User: The target is small ribosomal subunit protein uS17, from bacteria.

Target sequence: MAEPNPPHSQIPPPVPAAYTRGSRKTRTGEVISSSMNKTIVVRTVTRVPHPKFGKIVSQMKKFYVHDEANKAKTGDTVRIMETRPLSKLKRWRLVEIIQK

Starting binder: DYEERIEYYKRQIEQLSKLVDKRDIRDLINDLDYAIKDYDFYIWKIERMEREGKSREEIERIRRIFAEIFEEMFRNLREGLEYIQARYGVKLPQ

Backbone model:
Amino acid sequence: MAEPNPPHSQIPPPVPAAYTRGSRKTRTGEVISSSMNKTIVVRTVTRVPHPKFGKIVSQMKKFYVHDEANKAKTGDTVRIMETRPLSKLKRWRLVEIIQK
Amino acid sequence: DYEERIEYYKRQIEQLSKLVDKRDIRDLINDLDYAIKDYDFYIWKIERMEREGKSREEIERIRRIFAEIFEEMFRNLREGLEYIQARYGVKLPQ
């Protein structure tokens, strides 16, 4: 039933370096709290259709983000990157501040 | 137009998901998800800056920064789509 295609297809093609190694995936968001030591809270926004009315609405999510140098402040727009858990809630770290 | 480019890749990935094992395109789906999320944040940010009366210069700086971000995201989507099509011997229509 399942059959390999001609011999070339028996060995999966090599994965492009950009695809498998790719850039580390980051997200952008806004700092909504910078009052904790080495930790900021970053809000991200996703627009989704309302399940009942079809109108597009904004969905917000918050992430606890490690800021080793305490560089980011409330209101900053930042890039963040997923990391191994650094604490119970902190699974992201600050990559850069793209707007102060 | 970022929205049109996102819709293109969304449709291509939807078609591909019907032809290949979804586990093999998980990274491609994730790349699309990240692009959609950053686009949604970008639009929200621009609209809020306009409501708050931010200067044209401030808004243009944000547009330029995000242009670089989206170029990288779209390159990753294009390369991922090309890779999976080659791996499965599939060509999707434009």

Expert: The structures and binding effects described here may be plausible, but all are computed, not measured.

User: Binder Arg61, in helix 3, only grazes target Ile98 and Gln99. What does Arg61 to Gln do to the interaction?

Expert: Nothing notable; the interaction is predicted to hold. The glutamine just brushes target Gln99, suggesting that this position contributes little. The mutation is not kept.

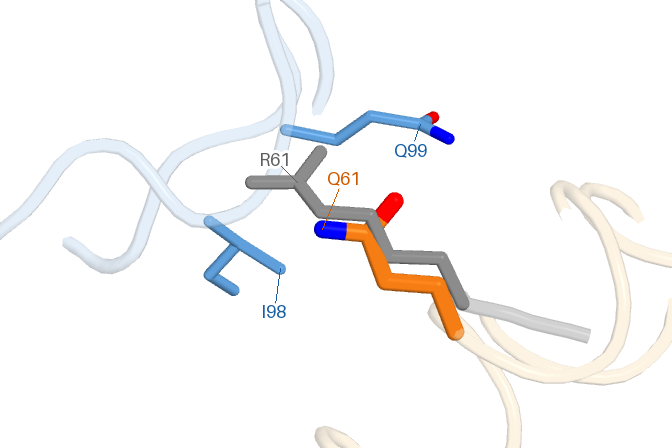
Arg61 to Gln near target Ile98 and Gln99, with the old side chain gray, the new one orange and target residues blue. The close-ups each come from a single predicted structure, whose polar contacts are dashed; a bond that most other predictions lack is treated as absent in the text.

User: Binder Phe41, in helix 2, rests against target Thr28, Gly29, Glu30, Val45 and Thr77. How does Phe41 to Arg look for binding?

Expert: Very poor; predicted binding deteriorates sharply, so Phe41 stays. No reliable structure emerges, but a flexible, charged side chain is probably a bad substitute for a flat ring on this largely uncharged patch.

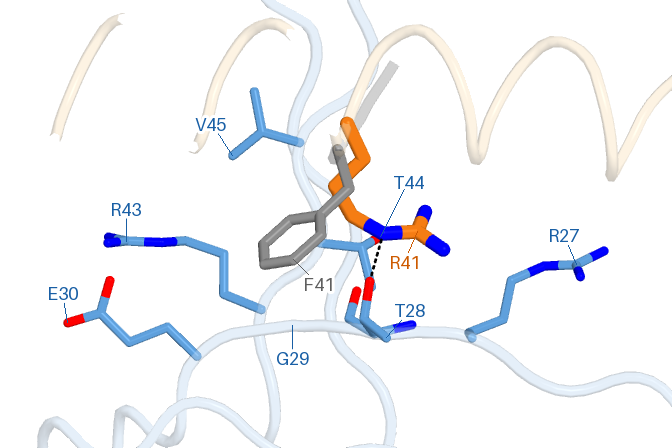
Phe41 to Arg, with target Thr28, Gly29, Glu30 and Val45.

User: Assuming Phe41 to Gly were built, taking the ring off that same patch, would it beat the parent sequence?

Expert: Probably not; it is predicted to fall far short and is dropped. The bound arrangement is again uncertain. Since glycine adds no charge, lost aromatic packing is the likely common cause in both steps.

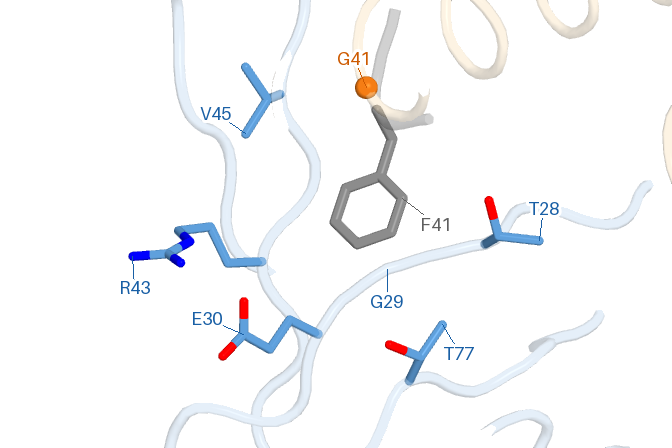
Phe41 to Gly, with target Thr28, Gly29, Val45 and Thr77.

User: Binder Lys37, in helix 2, lies against target Arg27, which is also positive. Does Lys37 to Gly gain or lose affinity?

Expert: It loses predicted affinity, and this step leaves the parent sequence unchanged. There is no trustworthy pose to inspect. Lost packing and glycine's tendency to destabilize helices may outweigh any relief from repulsion here.

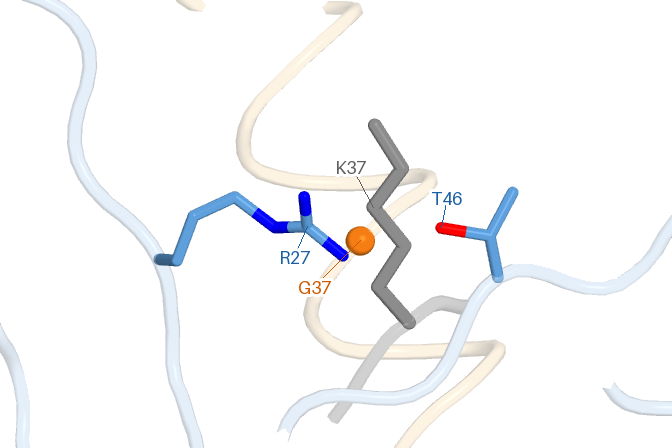
Lys37 to Gly, with target Arg27 and Thr46.

User: Binder Ile69, in helix 3, leans on target Arg79. Suppose Ile69 to Val were introduced. What would happen to binding?

Expert: It would be expected to weaken, so Ile69 stays. Valine's contacts cannot be placed with confidence, but with one carbon fewer it may fill the space less well.

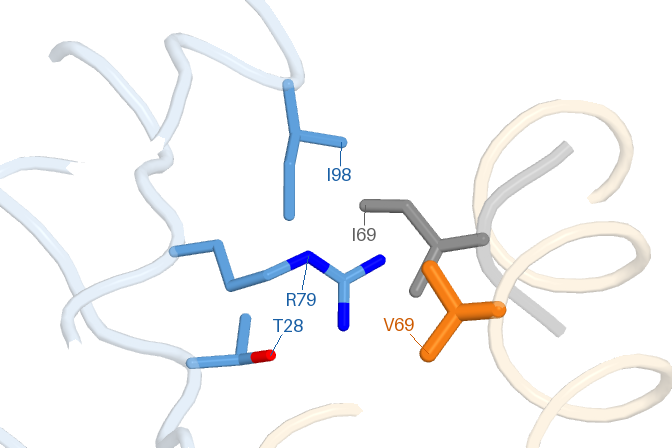
Ile69 to Val, with target Thr28, Arg79 and Ile98.

User: Binder Asn30, in helix 2, hardly reaches target Lys25. Say what Asn30 to Arg does to the interaction.

Expert: It tightens the modelled interaction. The arginine lies along target Lys25 and forms a salt bridge with target Glu82, so its greater reach probably helps, perhaps along with its charge. Arg30 joins the parent sequence.

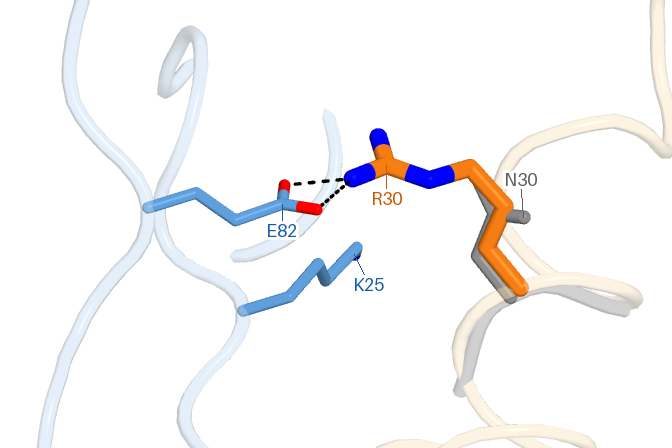
Asn30 to Arg, with target Lys25 and Glu82.

User: In this new parent sequence, binder Ile69 only skims target Thr28, Arg79 and Ile98. How does Ile69 to Val look now?

Expert: Poor; computed binding deteriorates again, and isoleucine is retained. Valine still brushes target Arg79 and Ile98 but misses Thr28, while binder Ala86 loses its packing against target Pro13. The larger side chain may help seat helix 3.

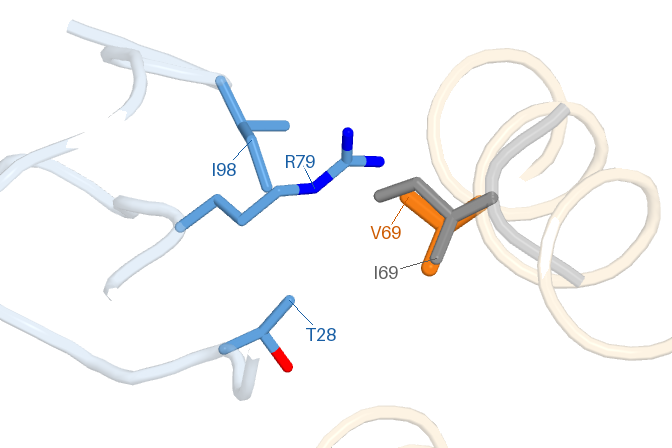
Ile69 to Val in the Arg30 binder, with target Thr28, Arg79 and Ile98.

User: Binder Tyr34, in helix 2, contacts target Lys25, Thr26, Arg27, Glu82 and Trp92, hydrogen bonding to Glu82. Would a Tyr34 to Asn variant beat the parent sequence?

Expert: Most likely, yes; it is predicted to bind better and is carried forward. Asparagine hydrogen bonds to the target backbone at Arg24 and Thr26, and to the Thr26 and Arg27 side chains. Binder Asp27 also gains a hydrogen bond to the backbone of target Ser23, although the salt bridges from binder Arg30 to target Glu82 and binder Asp31 to target Lys25 disappear. A small amide seems to suit the exposed backbone of this stretch better than a bulky ring.

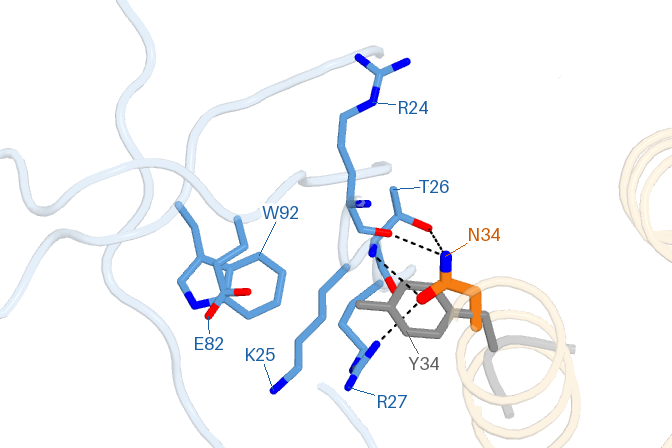
Tyr34 to Asn, with target Arg24 through Arg27, Glu82 and Trp92.

User: Binder Asn76, in helix 3, has no lasting contact with the target. Explain whether Asn76 to Arg gains or loses affinity.

Expert: It gains predicted affinity, and Arg76 is kept. The longer side chain reaches target Ala18, in a short helix, which plausibly extends the interface. No salt bridge appears, so length may matter more than charge.

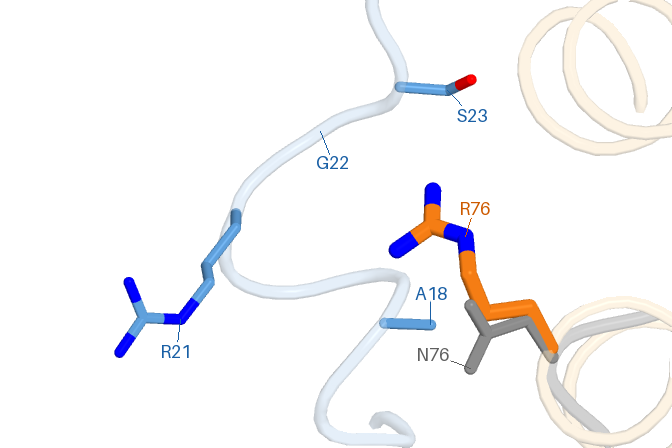
Asn76 to Arg, with target Ala18, Arg21, Gly22 and Ser23.

User: Binder Lys37 now rests against target Thr46 as well as the like-charged Arg27. Suppose Lys37 to Gly were introduced at this step. What would happen?

Expert: Binding would be expected to improve, so Gly37 enters the parent sequence. Glycine only grazes target Arg27 and Val45. Binder Asp38 gains a salt bridge with target Arg79 and binder Phe41 settles against target Glu30, though binder Asn34 loses its hydrogen bond to target Arg27. Removing bulk and repulsion may let helix 2 fit better. The same mutation hurts the starting binder, so its benefit appears to depend on the mutations kept since.

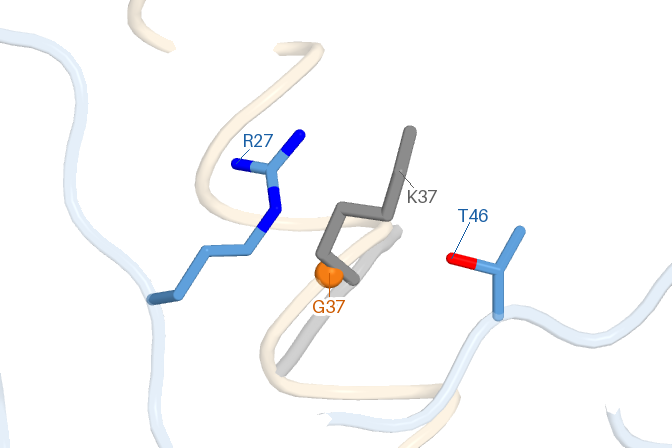
Lys37 to Gly in the binder carrying Arg30, Asn34 and Arg76, with target Arg27 and Thr46.

User: Binder Asp27, in helix 2, touches target Tyr19, Gly22 and Ser23 and hydrogen bonds to the Ser23 backbone. What does Asp27 to Tyr do to the interaction?

Expert: Nothing notable; the modelled interaction holds, and Asp27 stays. Tyrosine touches the same residues without the hydrogen bond, while binder Tyr83 picks up target Pro14. Added packing may offset the lost bond.

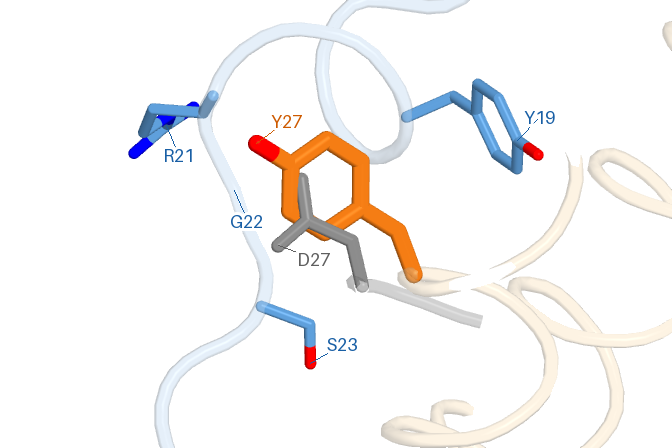
Asp27 to Tyr, with target Tyr19, Gly22 and Ser23.

User: Binder Glu79, in helix 3, sits against target Pro16. How does Glu79 to Ala look?

Expert: Unremarkable, with predicted binding about the same, so it is not adopted. Alanine makes only glancing contact with target Pro16, Ala18 and Tyr19. New contacts from binder Asp27 to target Arg21 and Gly22, and from binder Tyr83 to target Pro13, may compensate.

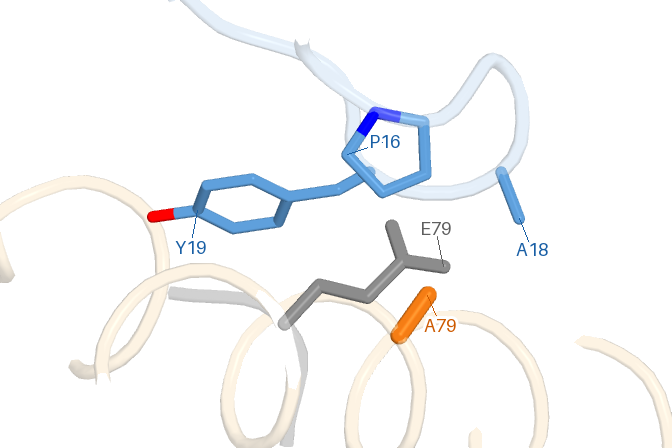
Glu79 to Ala, with target Pro16, Ala18 and Tyr19.

User: Binder Asn34 hydrogen bonds to target Arg24 and Thr26 and nestles against Lys25. If Asn34 to Lys were built, would it beat the parent sequence?

Expert: Probably not; its computed binding falls far short, and Asn34 remains. Lysine gives up those hydrogen bonds and lies against the positive target Arg79, while binder Asp27 loses hold of target Gly22 and Ser23. Lost backbone bonding and charge repulsion probably both contribute.

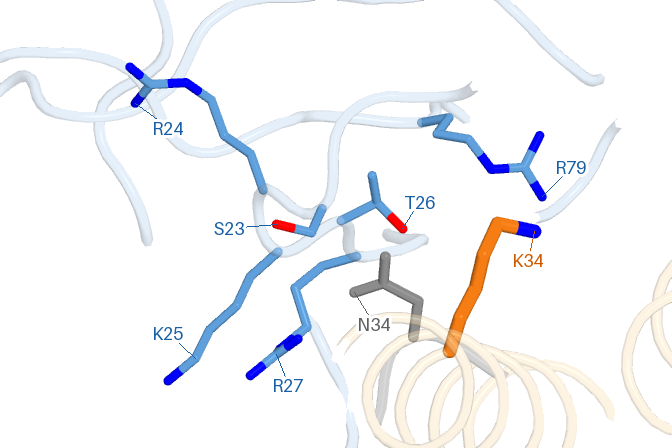
Asn34 to Lys, with target Ser23 through Arg27 and Arg79.

User: Back at binder Asp27, beside target Tyr19, Gly22 and Ser23, does Asp27 to Asn gain or lose affinity?

Expert: Neither; predicted affinity is conserved, and the parent sequence stands. Asparagine keeps the packing and the bond to the target Ser23 backbone, and the backbone of binder Leu28 gains a hydrogen bond to target Tyr19. The negative charge seems dispensable.

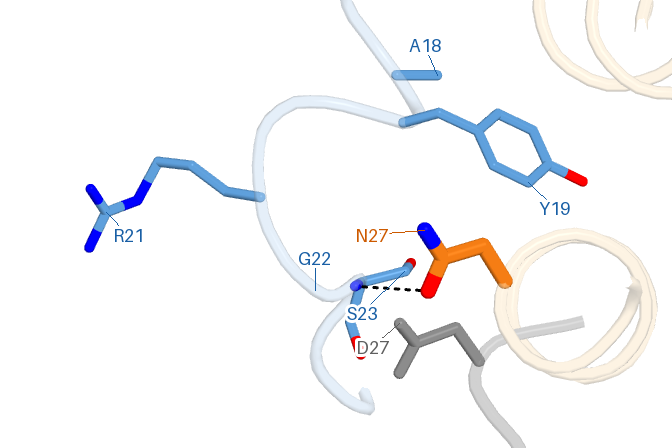
Asp27 to Asn, with target Tyr19, Gly22 and Ser23.

User: Suppose Asp27 to Gln were introduced against those same target residues. What would happen to binding?

Expert: Little change is expected, so the mutation is set aside. Glutamine keeps the packing but hydrogen bonds to the target backbone at Ala18 instead of Ser23. Every residue tried here touches target Tyr19, Gly22 and Ser23, which may explain the tolerance.

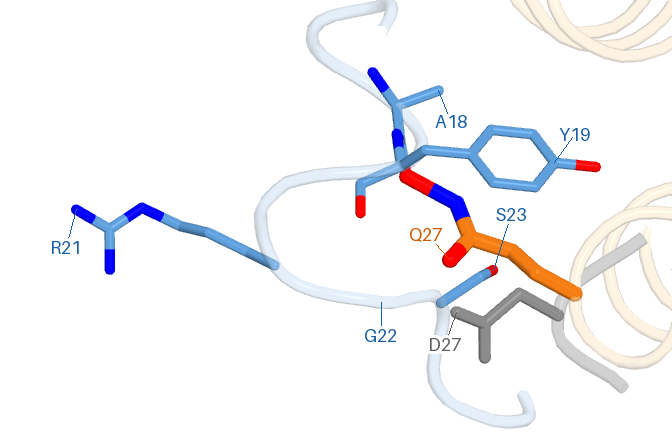
Asp27 to Gln, with target Ala18, Tyr19, Gly22 and Ser23.

User: Binder Arg30 now runs along target Ser23, Arg24 and Lys25, close to that lysine's positive charge. Say what Arg30 to Gln does to the interaction.

Expert: The interaction is predicted to hold steady, and Arg30 stays. Glutamine covers the same residues without the repulsion. In this parent sequence, reach seems to count for more than charge.

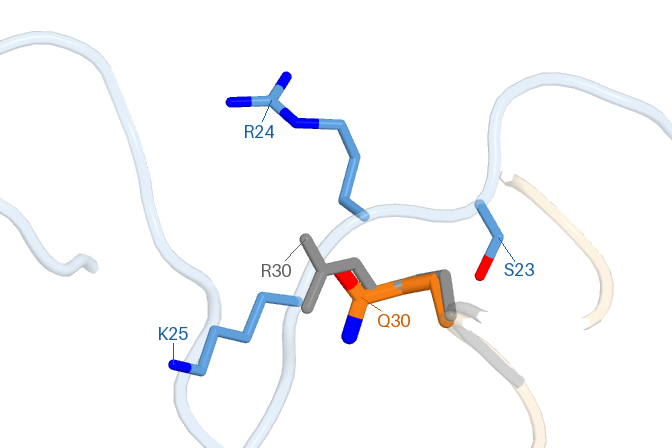
Arg30 to Gln, with target Ser23, Arg24 and Lys25.

User: Binder Arg48, in helix 2, forms a salt bridge with target Glu30 but sits near the positive target Arg43. How does Arg48 to Glu look?

Expert: Unremarkable; computed binding is essentially unchanged, and the mutation is not kept. Glutamate makes no persistent target contact. Binder Lys45 trades its hydrogen bond to target Gln99 for a salt bridge with target Glu30, which may cover the loss.

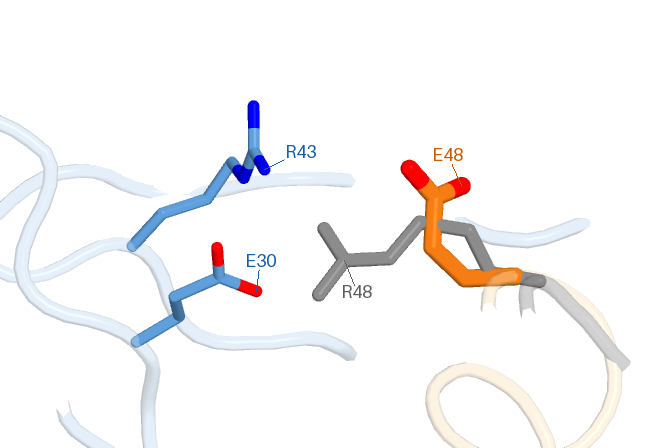
Arg48 to Glu, with target Glu30 and Arg43.

User: Which design comes out best overall?

Expert: The binder carrying Asn30 to Arg, Tyr34 to Asn, Lys37 to Gly and Asn76 to Arg. It is predicted to bind far better than the start, with a confidently modelled interface.

Final binder: DYEERIEYYKRQIEQLSKLVDKRDIRDLIRDLDNAIGDYDFYIWKIERMEREGKSREEIERIRRIFAEIFEEMFRRLREGLEYIQARYGVKLPQ

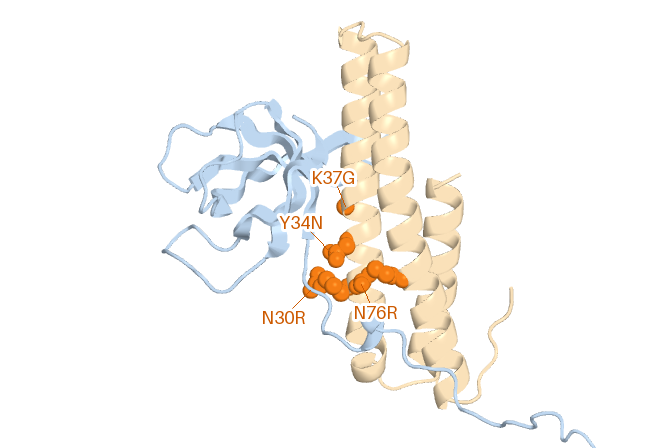
The whole final complex, with the target pale blue, the binder pale orange and side chains that differ from the start as orange spheres.

User: What does this target want from a binder?

Expert: The predictions favor helix 2 lying along the target's strands and adjoining loop, anchored by binder Phe41 and Asn34. The phenylalanine ring covers the patch around target Thr28 and Gly29, while the small amide bonds to the target backbone at Arg24 and Thr26. Binder position 30 suits a long polar side chain, either arginine or glutamine in the final setting. Glycine is favored at binder position 37 with Arg30, Asn34 and Arg76 present, but not in the starting sequence. On helix 3, the predictions favor binder Ile69 near target Ile98, and a long side chain such as binder Arg76 reaching target Ala18.

The modelled interface also pairs binder Asp38 with target Thr28 and Arg79, binder Trp44 with target Arg43, Val45 and Met60, and binder Tyr83 with target Val15, Pro16 and Tyr19, though no step tests these positions. Binder positions 27, 48, 61 and 79 tolerate the substitutions tried. The changes to avoid in the binder are replacing the ring at 41 with arginine or glycine, putting lysine at 34, and trimming Ile69 to valine.